A phenylalanine lies on a helix of YoeB, a putative mRNA interferase from Bacteroidota, with glutamates close by on the same helix. Another helix, valines on a strand and the N-terminus complete the site, a mixture of nonpolar and charged surface. The binder is a nanobody.

Target sequence: MGRYSVTVTDKAKKDLSYLHKSGGKSLLKRIERIFEELGENPYSGIGKPEQLKNNLAGLWSRRIDKKHRLVYQIIEQTVTVVVIAARGHYDDK

Starting nanobody: EVQLVESGGGLVQPGGSLRLSCAASGFTDDLLFMSWVRQAPGKGLEWIGRIFIFGGPKYNPSLKSLVTISRDNSKNTLYLQMNSLRAEDTATYYCAKSISVAGSSDALRGMDYWGQGTTVTVSS

This is the structural model for those sequences.
């Protein structure tokens, strides 16, 4: 049952399209599972949900694979999750 | 302006097959999850299934063996393949833009936009 609306920025769409073209089927199933979890409860689930720090403070991440994280913002006022990027590992700080 | 336009409905004989299409246009957001829903005459809405833009479909368990959902992201088009059609499959078939939804009891929740529907009649 989904509590949150999930939206995707243009940046995140481009990142996910790249992963779709280059990724294996297990990666794509993991991404889909994460998106389902974001709609139900964005604070918990697979990929070790965690808040980011420093210049990314206020955002959340989950691990997609060894190289990539899904970066998103939880906006409780509108009960919305905004997926901002599917970024490389070195951008999580 | 946003539109979802279903097509491919019509009269088909029992045992036949039919492929429905849903063309999406005018959306500024990604169409992350898209659904097929049907309504038989005199009945309520029945969720058929959902497909994630970067993943596979999920189906209403009671219909899983009868249908296949696919999409072509380059054309923003959603498809419903139906095989071995029966008289009880006579319905208006809708596509809808949806959020992530699990389970058949909550499957219709969060559908923001609906198409006009396309009518399928299964009859001799």

All structures and outcomes here are predictions from a structural model, plausible but not verified by measurement. Numbering runs sequentially along each chain and follows no antibody scheme.

That phenylalanine is target F35, and in the starting design binder L32 and F33 (CDR1) and F52 (CDR2) gather around it. Binder F54 rests against target L16, S17 and H20, and binder I99 (CDR3) against target S5. Salt bridges join binder D30 to target K13, and binder R50 and K58 to target E36. Every mutation is in the binder, and each variant is compared with the baseline, the best design so far.

## Variant 1: positions 53 and 101

Binding after I53->Y/V101->G is predicted to be stronger. Neither original residue keeps a steady contact. In CDR2, Y53 now lies against target K13, as does its neighbor F54, while G101 in CDR3 grazes target E36, G39 and E40. An aromatic ring can cover the nonpolar stem of a lysine, and glycine may let a loop approach a helix, but the effects cannot be separated. Both mutations enter the baseline.

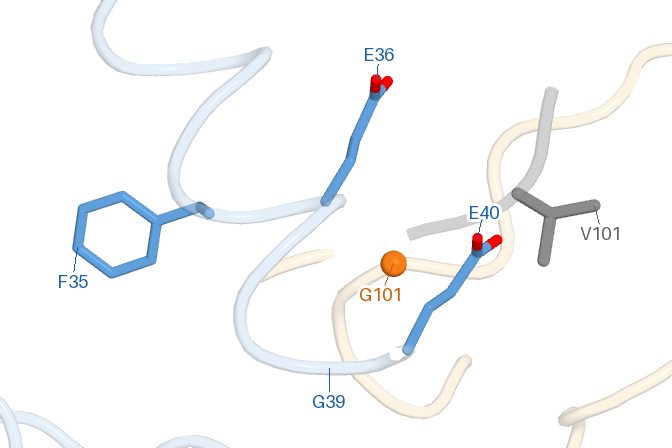
V101->G near target F35, E36, G39 and E40, with the old binder laid onto the new pose (old side chain gray, new orange, target residues blue). Here and below, any dashes link polar atoms that lie close in one sampled model; the text counts only contacts that most of the models share.

## Variant 2: positions 30 and 100

In mutant D30->R/S100->G, predicted target binding is roughly preserved. R30 gives up the aspartate's salt bridge to target K13 and its packing on V8, and only skims target V6 and T7. G100 loses the serine's contact with target V6. The contacts do not explain why these losses cost so little. The baseline is unchanged.

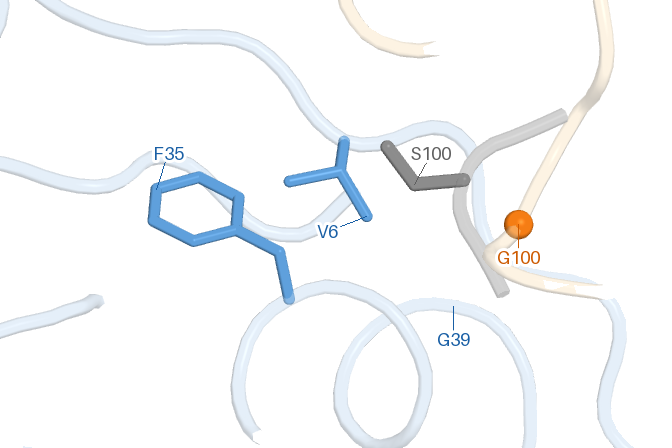
S100->G beside target V6, F35 and G39.

## Variant 3: positions 58 and 102

In terms of binding the target, K58->Y/A102->Q is expected to make the binder inferior to the baseline. In CDR2, Y58 trades a salt bridge with target E36 for a hydrogen bond and packing with target E32. Binder position 102 remains marginal. Losing a positive charge beside an acidic helix may outweigh the new contacts, although that change is not tested alone. Neither mutation is kept.

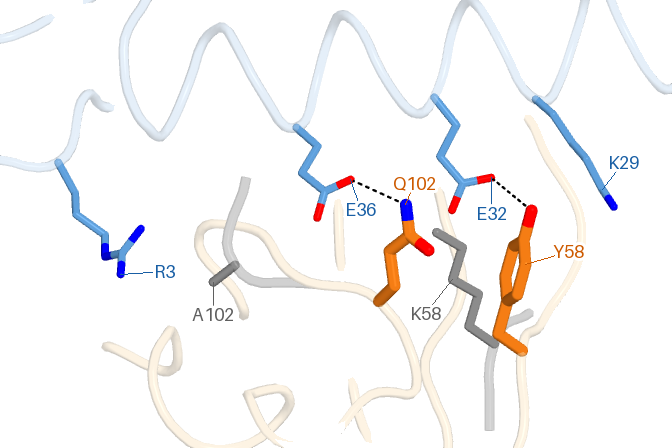
K58->Y/A102->Q with target R3, K29, E32 and E36.

## Variant 4: positions 52 and 54

Binding after F52->E/F54->L is predicted to be far weaker. In the baseline, F52 packs against target I31, E32 and F35, and F54 against target K13 and L16. The variant cannot be placed reliably, so its contacts are unknown. A carboxylate would probably suit neither the nonpolar patch nor target E32, and leucine offers less surface than phenylalanine. The baseline stands.

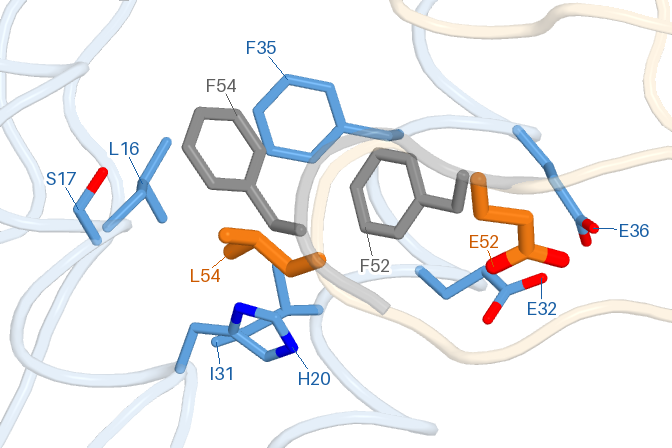
F52->E/F54->L laid onto the earlier design's pose, near target L16, H20, I31, E32 and F35.

## Variant 5: positions 33 and 52

Mutant F33->W/F52->Y shows greatly diminished binding in the model. Baseline F33 lies against target E32, F35 and E36, sharing that helix with binder F52. Both replacements are aromatic, yet no dependable pose emerges. This suggests little room for a larger ring, an added hydroxyl or both, and the pair is dropped.

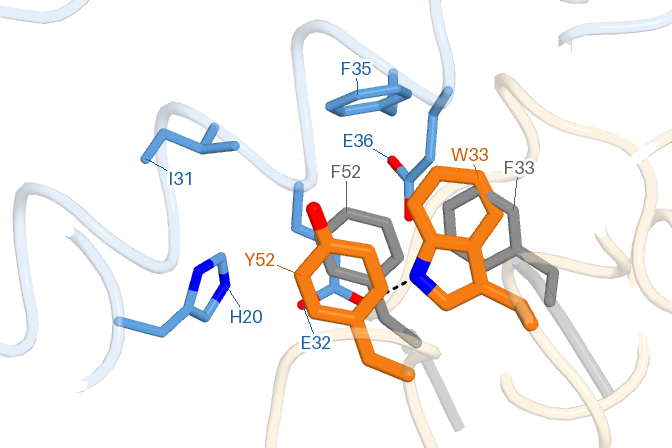
F33->W/F52->Y with target H20, I31, E32, F35 and E36.

## Variant 6: positions 55 and 100

As a binder, G55->L/S100->G is predicted to be inferior to the baseline. G55 in CDR2 only brushes target H20, whereas L55 packs against target L28 and E32, and binder F54 gains a backbone hydrogen bond to target H20. G100 loosens the contact with target V6. Added contacts need not help: leucine might strain a turn that suits glycine, though the contacts cannot show this. Neither mutation is retained.

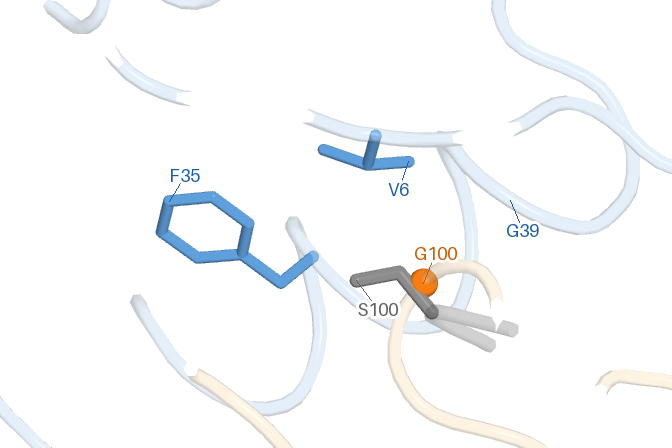
S100->G near target V6, F35 and G39.

## Variant 7: positions 100 and 109

Computed binding after S100->G/R109->K is about the same. G100 again gives up packing against target V6, and K109, also in CDR3, loses the arginine's faint contact with target R3. Neither original side chain appears to contribute much here. The baseline stays as it is.

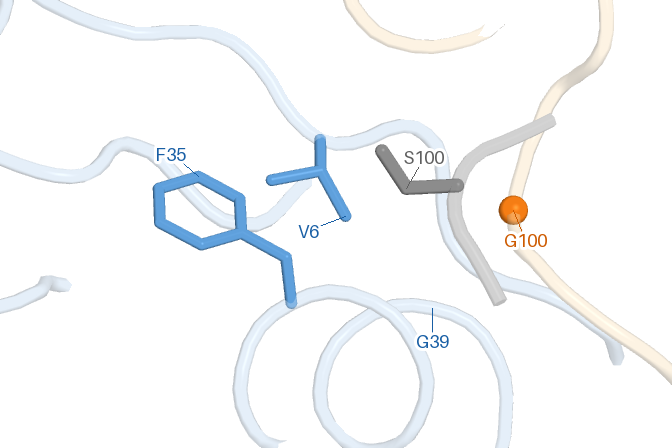
S100->G with target V6, F35 and G39.

## Variant 8: positions 53, 54 and 103

In mutant Y53->A/F54->Y/G103->D, modelled binding is essentially preserved. A53 and Y54 no longer pack against target K13, but Y54 keeps a ring on target L16. D103 makes no lasting contact, and binder D30 gains a hydrogen bond to the backbone of target V8. Binder Y53 thus seems dispensable in this combination. The baseline does not change.

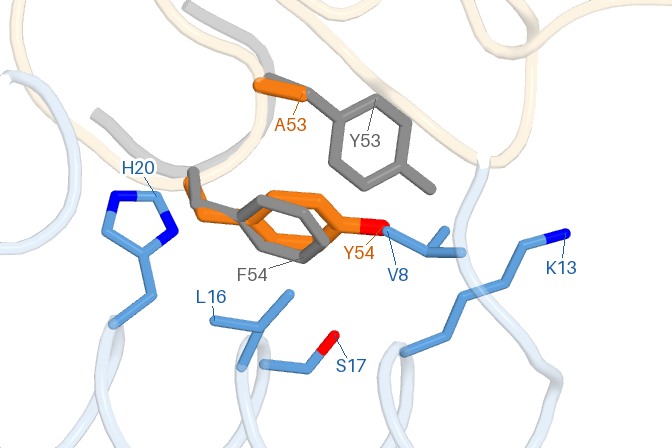
Y53->A/F54->Y with target V8, K13, L16, S17 and H20.

## Variant 9: positions 100, 102 and 104

For binding the target, S100->V/A102->G/S104->G is expected to make the nanobody superior to the baseline. V100 keeps the contact with target V6 and extends it to G39. G102 merely grazes target E36, and binder position 104 has no steady partner before or after. Valine plausibly suits a nonpolar neighbor better than serine does, but the glycines may also reshape CDR3. All three are carried forward.

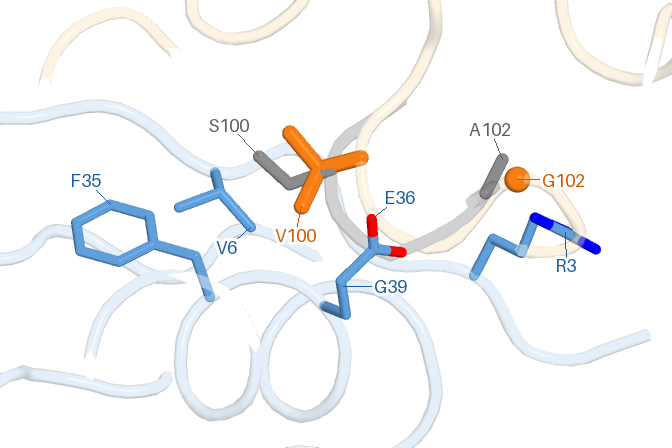
S100->V/A102->G with target R3, V6, F35, E36 and G39.

## Variant 10: positions 30 and 53

Binding after D30->S/Y53->L is predicted to be weaker. S30 exchanges the salt bridge to target K13 for a hydrogen bond to the backbone of target V8. In this baseline Y53 lightly touches target K13 and H20, and L53 reaches only the histidine. Binder V100 also stops packing against target V6. The cost may be spread over these losses, and the variant is set aside.

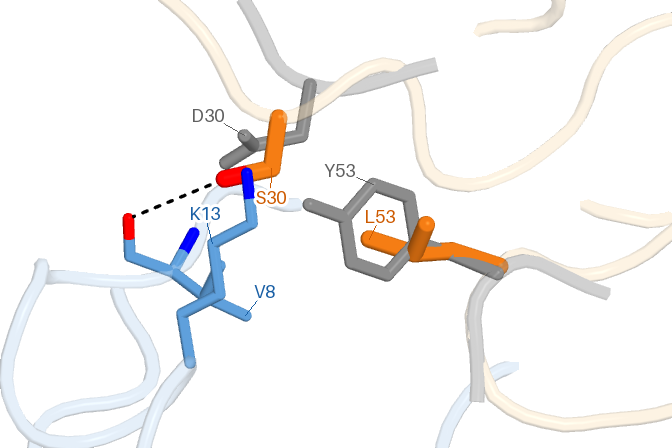
D30->S/Y53->L beside target V8 and K13.

## Variant 11: positions 102 and 111

Mutant G102->A/M111->L shows enhanced binding in the model. The restored alanine adds light contact with target M1 and G2, while neither residue at binder position 111 steadily touches the target. Such modest changes do not explain the gain, which may come indirectly from the shape of CDR3. Both mutations join the baseline, in which the backbone of binder G101 hydrogen-bonds to target E36 and to the backbone of target G2.

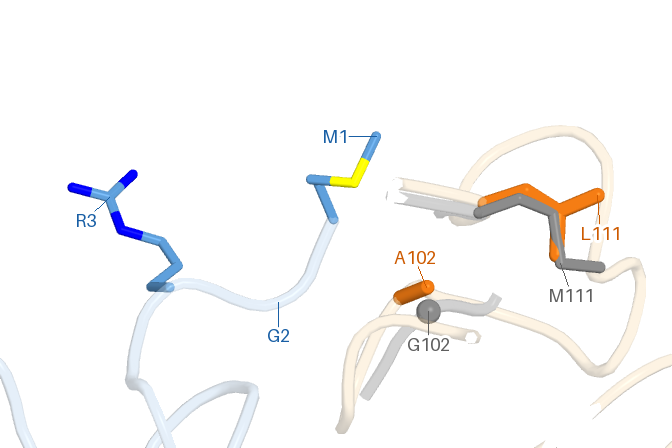
G102->A/M111->L with target M1, G2 and R3.

## Variant 12: positions 30 and 99

In predicted binding, D30->S/I99->S leaves the nanobody inferior to the baseline. S30 only skims target V8 and K13, without the salt bridge, and S99 loses the isoleucine's packing on target G2. The hydrogen bonds of binder G101 vanish too, as does the contact of binder F33 with target E36, suggesting a shift beyond the mutated sites. Neither serine is kept.

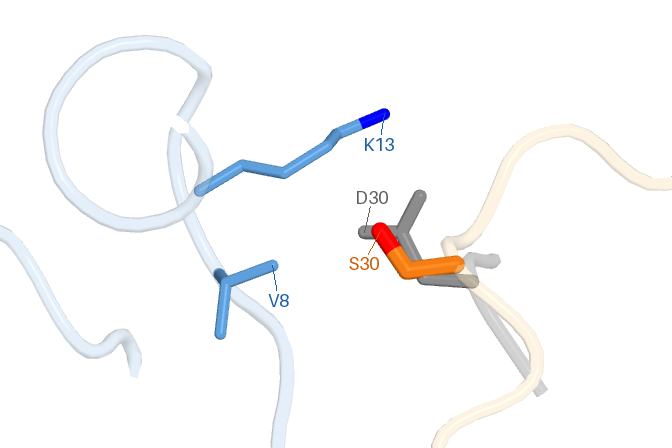
D30->S beside target V8 and K13.

## Variant 13: positions 50 and 53

Binding after R50->H/Y53->L is computed to be far weaker. R50 forms salt bridges with target E32 and E36, whereas the shorter, mostly neutral histidine only hydrogen-bonds to E32. L53 loses the packing on target K13, and binder G101 loses its hydrogen bonds. Leaving the glutamates without the arginine is a plausible cost, though it is not isolated. The baseline holds.

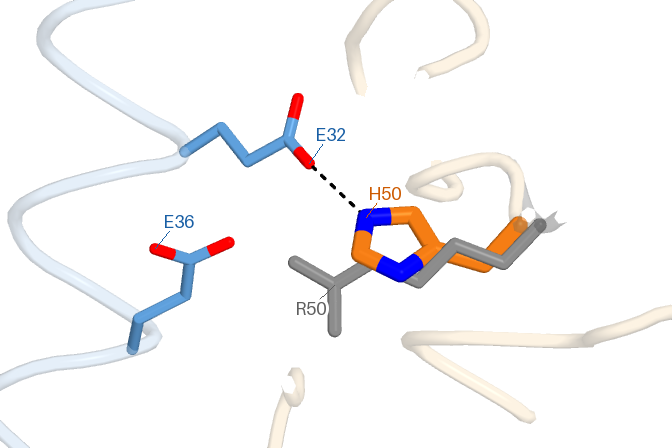
R50->H facing target E32 and E36.

## Variant 14: positions 53, 54 and 100

In mutant Y53->Q/F54->I/V100->M, predicted binding is sharply diminished. In the baseline, Y53 covers target K13, F54 sits among target V8, K13 and L16, and V100 meets target V6. The variant has no trustworthy pose. Removing flat rings while lengthening the side chain at position 100 may spoil the fit in several places. None of the three is adopted.

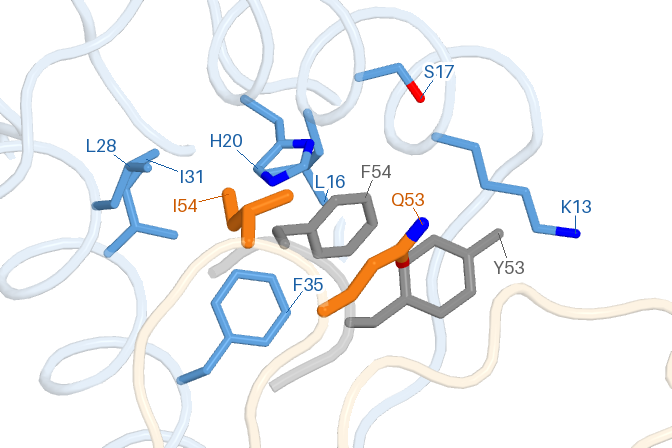
Y53->Q/F54->I with target residues including K13, L16, S17 and H20.

## Variant 15: positions 54, 99 and 101

In terms of binding the target, F54->D/I99->T/G101->D is expected to make the binder far inferior to the baseline. Its placement is uncertain, so only the old contacts offer guidance. D54 would bring a charge to target V8 and L16, T99 would offer target G2 less surface, and D101 would put an acid beside target E36. Any of these could contribute, and all are discarded.

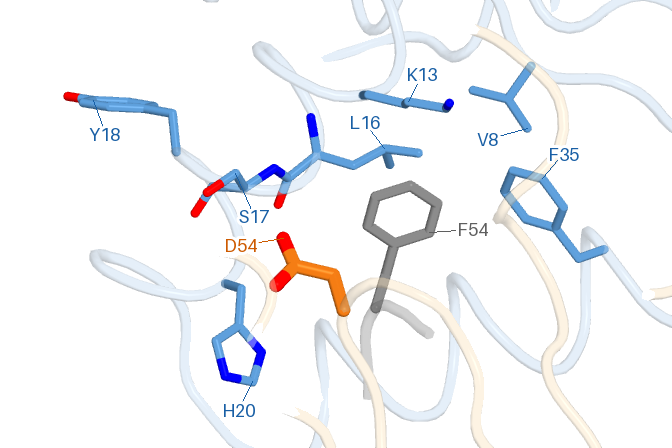
F54->D with target residues including V8, K13, L16 and F35.

## Variant 16: positions 99 and 109

Binding after I99->V/R109->D is predicted to be weaker. Valine, one carbon smaller, no longer rests on target G2, and D109 loses a faint contact with target M1. Also lost are the hydrogen bond from binder G101 to target G2, the packing of binder F33 on target E36 and the baseline's salt bridge from binder K58 to target E32. Either mutation might unsettle CDR3, and neither is kept.

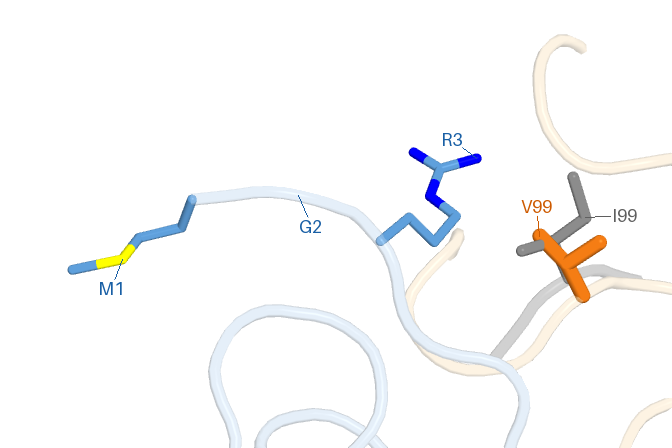
I99->V near target M1, G2 and R3.

## Variant 17: positions 33, 52 and 54

Mutant F33->N/F52->R/F54->L has greatly diminished binding in the model. It removes the rings that cover target I31, E32, F35 and E36 on one helix and K13 and L16 on the other, and no reliable complex results. Arginine could in principle pair with a glutamate, but here it apparently cannot make up for the lost packing. The baseline remains.

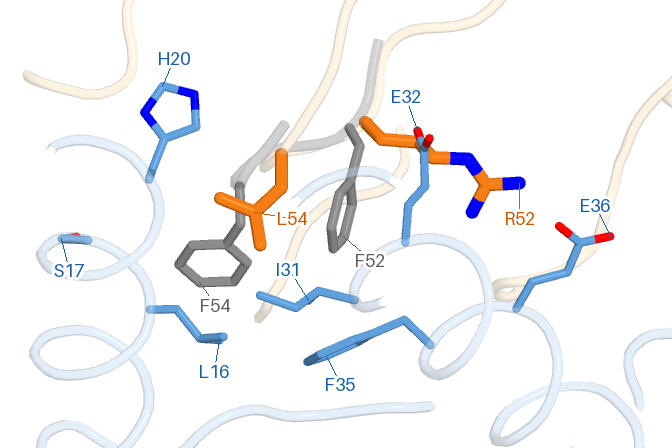
F52->R/F54->L with target residues including L16, I31, E32 and F35.

## Variant 18: positions 50 and 54

As a binder, R50->Q/F54->P is predicted to be far inferior to the baseline. Glutamine lacks the charge that pairs with target E32 and E36. Proline removes the ring lying on target V8, K13 and L16 and also constrains the backbone. With no credible pose, these remain possible causes only. The variant is dropped.

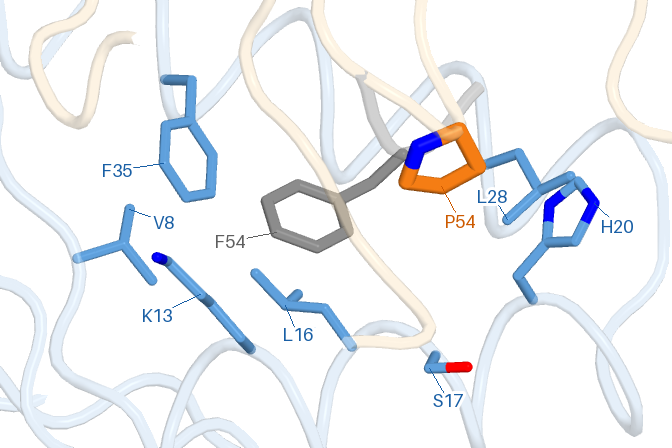
F54->P with target residues including V8, K13, L16 and H20.

## Variant 19: positions 50 and 56

Modelled binding after R50->S/G56->K is far weaker. S50 makes no lasting contact where arginine bridged target E32 and E36, and K56, like the glycine before it, only grazes E32. Binder K58 gains a salt bridge to target E36, but binder G101 loses its hydrogen bonds. Positive charge elsewhere in CDR2 seems a poor substitute for the arginine. Neither mutation is kept.

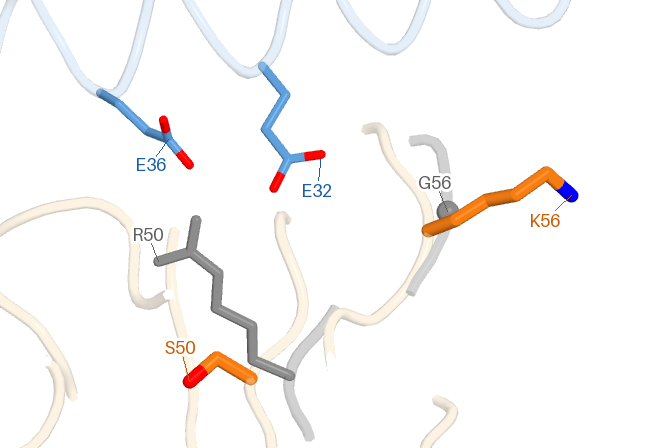
R50->S/G56->K facing target E32 and E36.

## The best design and what the target favors

Variant 11 is the best of the series and is predicted to bind far more strongly than the start, from which it differs by I53->Y/S100->V/V101->G/S104->G/M111->L.

Final nanobody: EVQLVESGGGLVQPGGSLRLSCAASGFTDDLLFMSWVRQAPGKGLEWIGRIFYFGGPKYNPSLKSLVTISRDNSKNTLYLQMNSLRAEDTATYYCAKSIVGAGGSDALRGLDYWGQGTTVTVSS

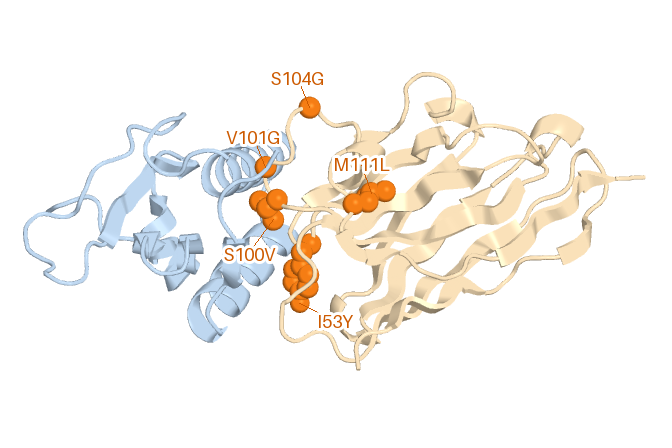
The whole final complex, with the target pale blue, the binder pale orange and the side chains that differ from the start as orange spheres.

The predictions favor an aromatic core with matching charges beside it, although every variant combines mutations, so individual roles are inferred. Binder L32, F33 and F52 cover target F35 and its surroundings, and binder F54 lies among target V8, K13 and L16. Tyrosine is tolerated at binder position 54 in one combination, but every variant without a ring of the aromatic kind there fares far worse, as does every variant altering F33 or F52. Target E32 and E36 favor arginine at binder position 50, supported by lysine at 58. Binder D30 and Y53 engage target K13, though each is replaceable in some settings.

In CDR3, the predictions favor isoleucine at 99 against target G2, valine at 100 against target V6, and glycine at 101, whose backbone bonds to target G2 and E36. They argue against putting charge into the aromatic core, enlarging the rings at binder positions 33 and 52 together, shortening binder I99, or removing the positive charges that face the target's glutamates.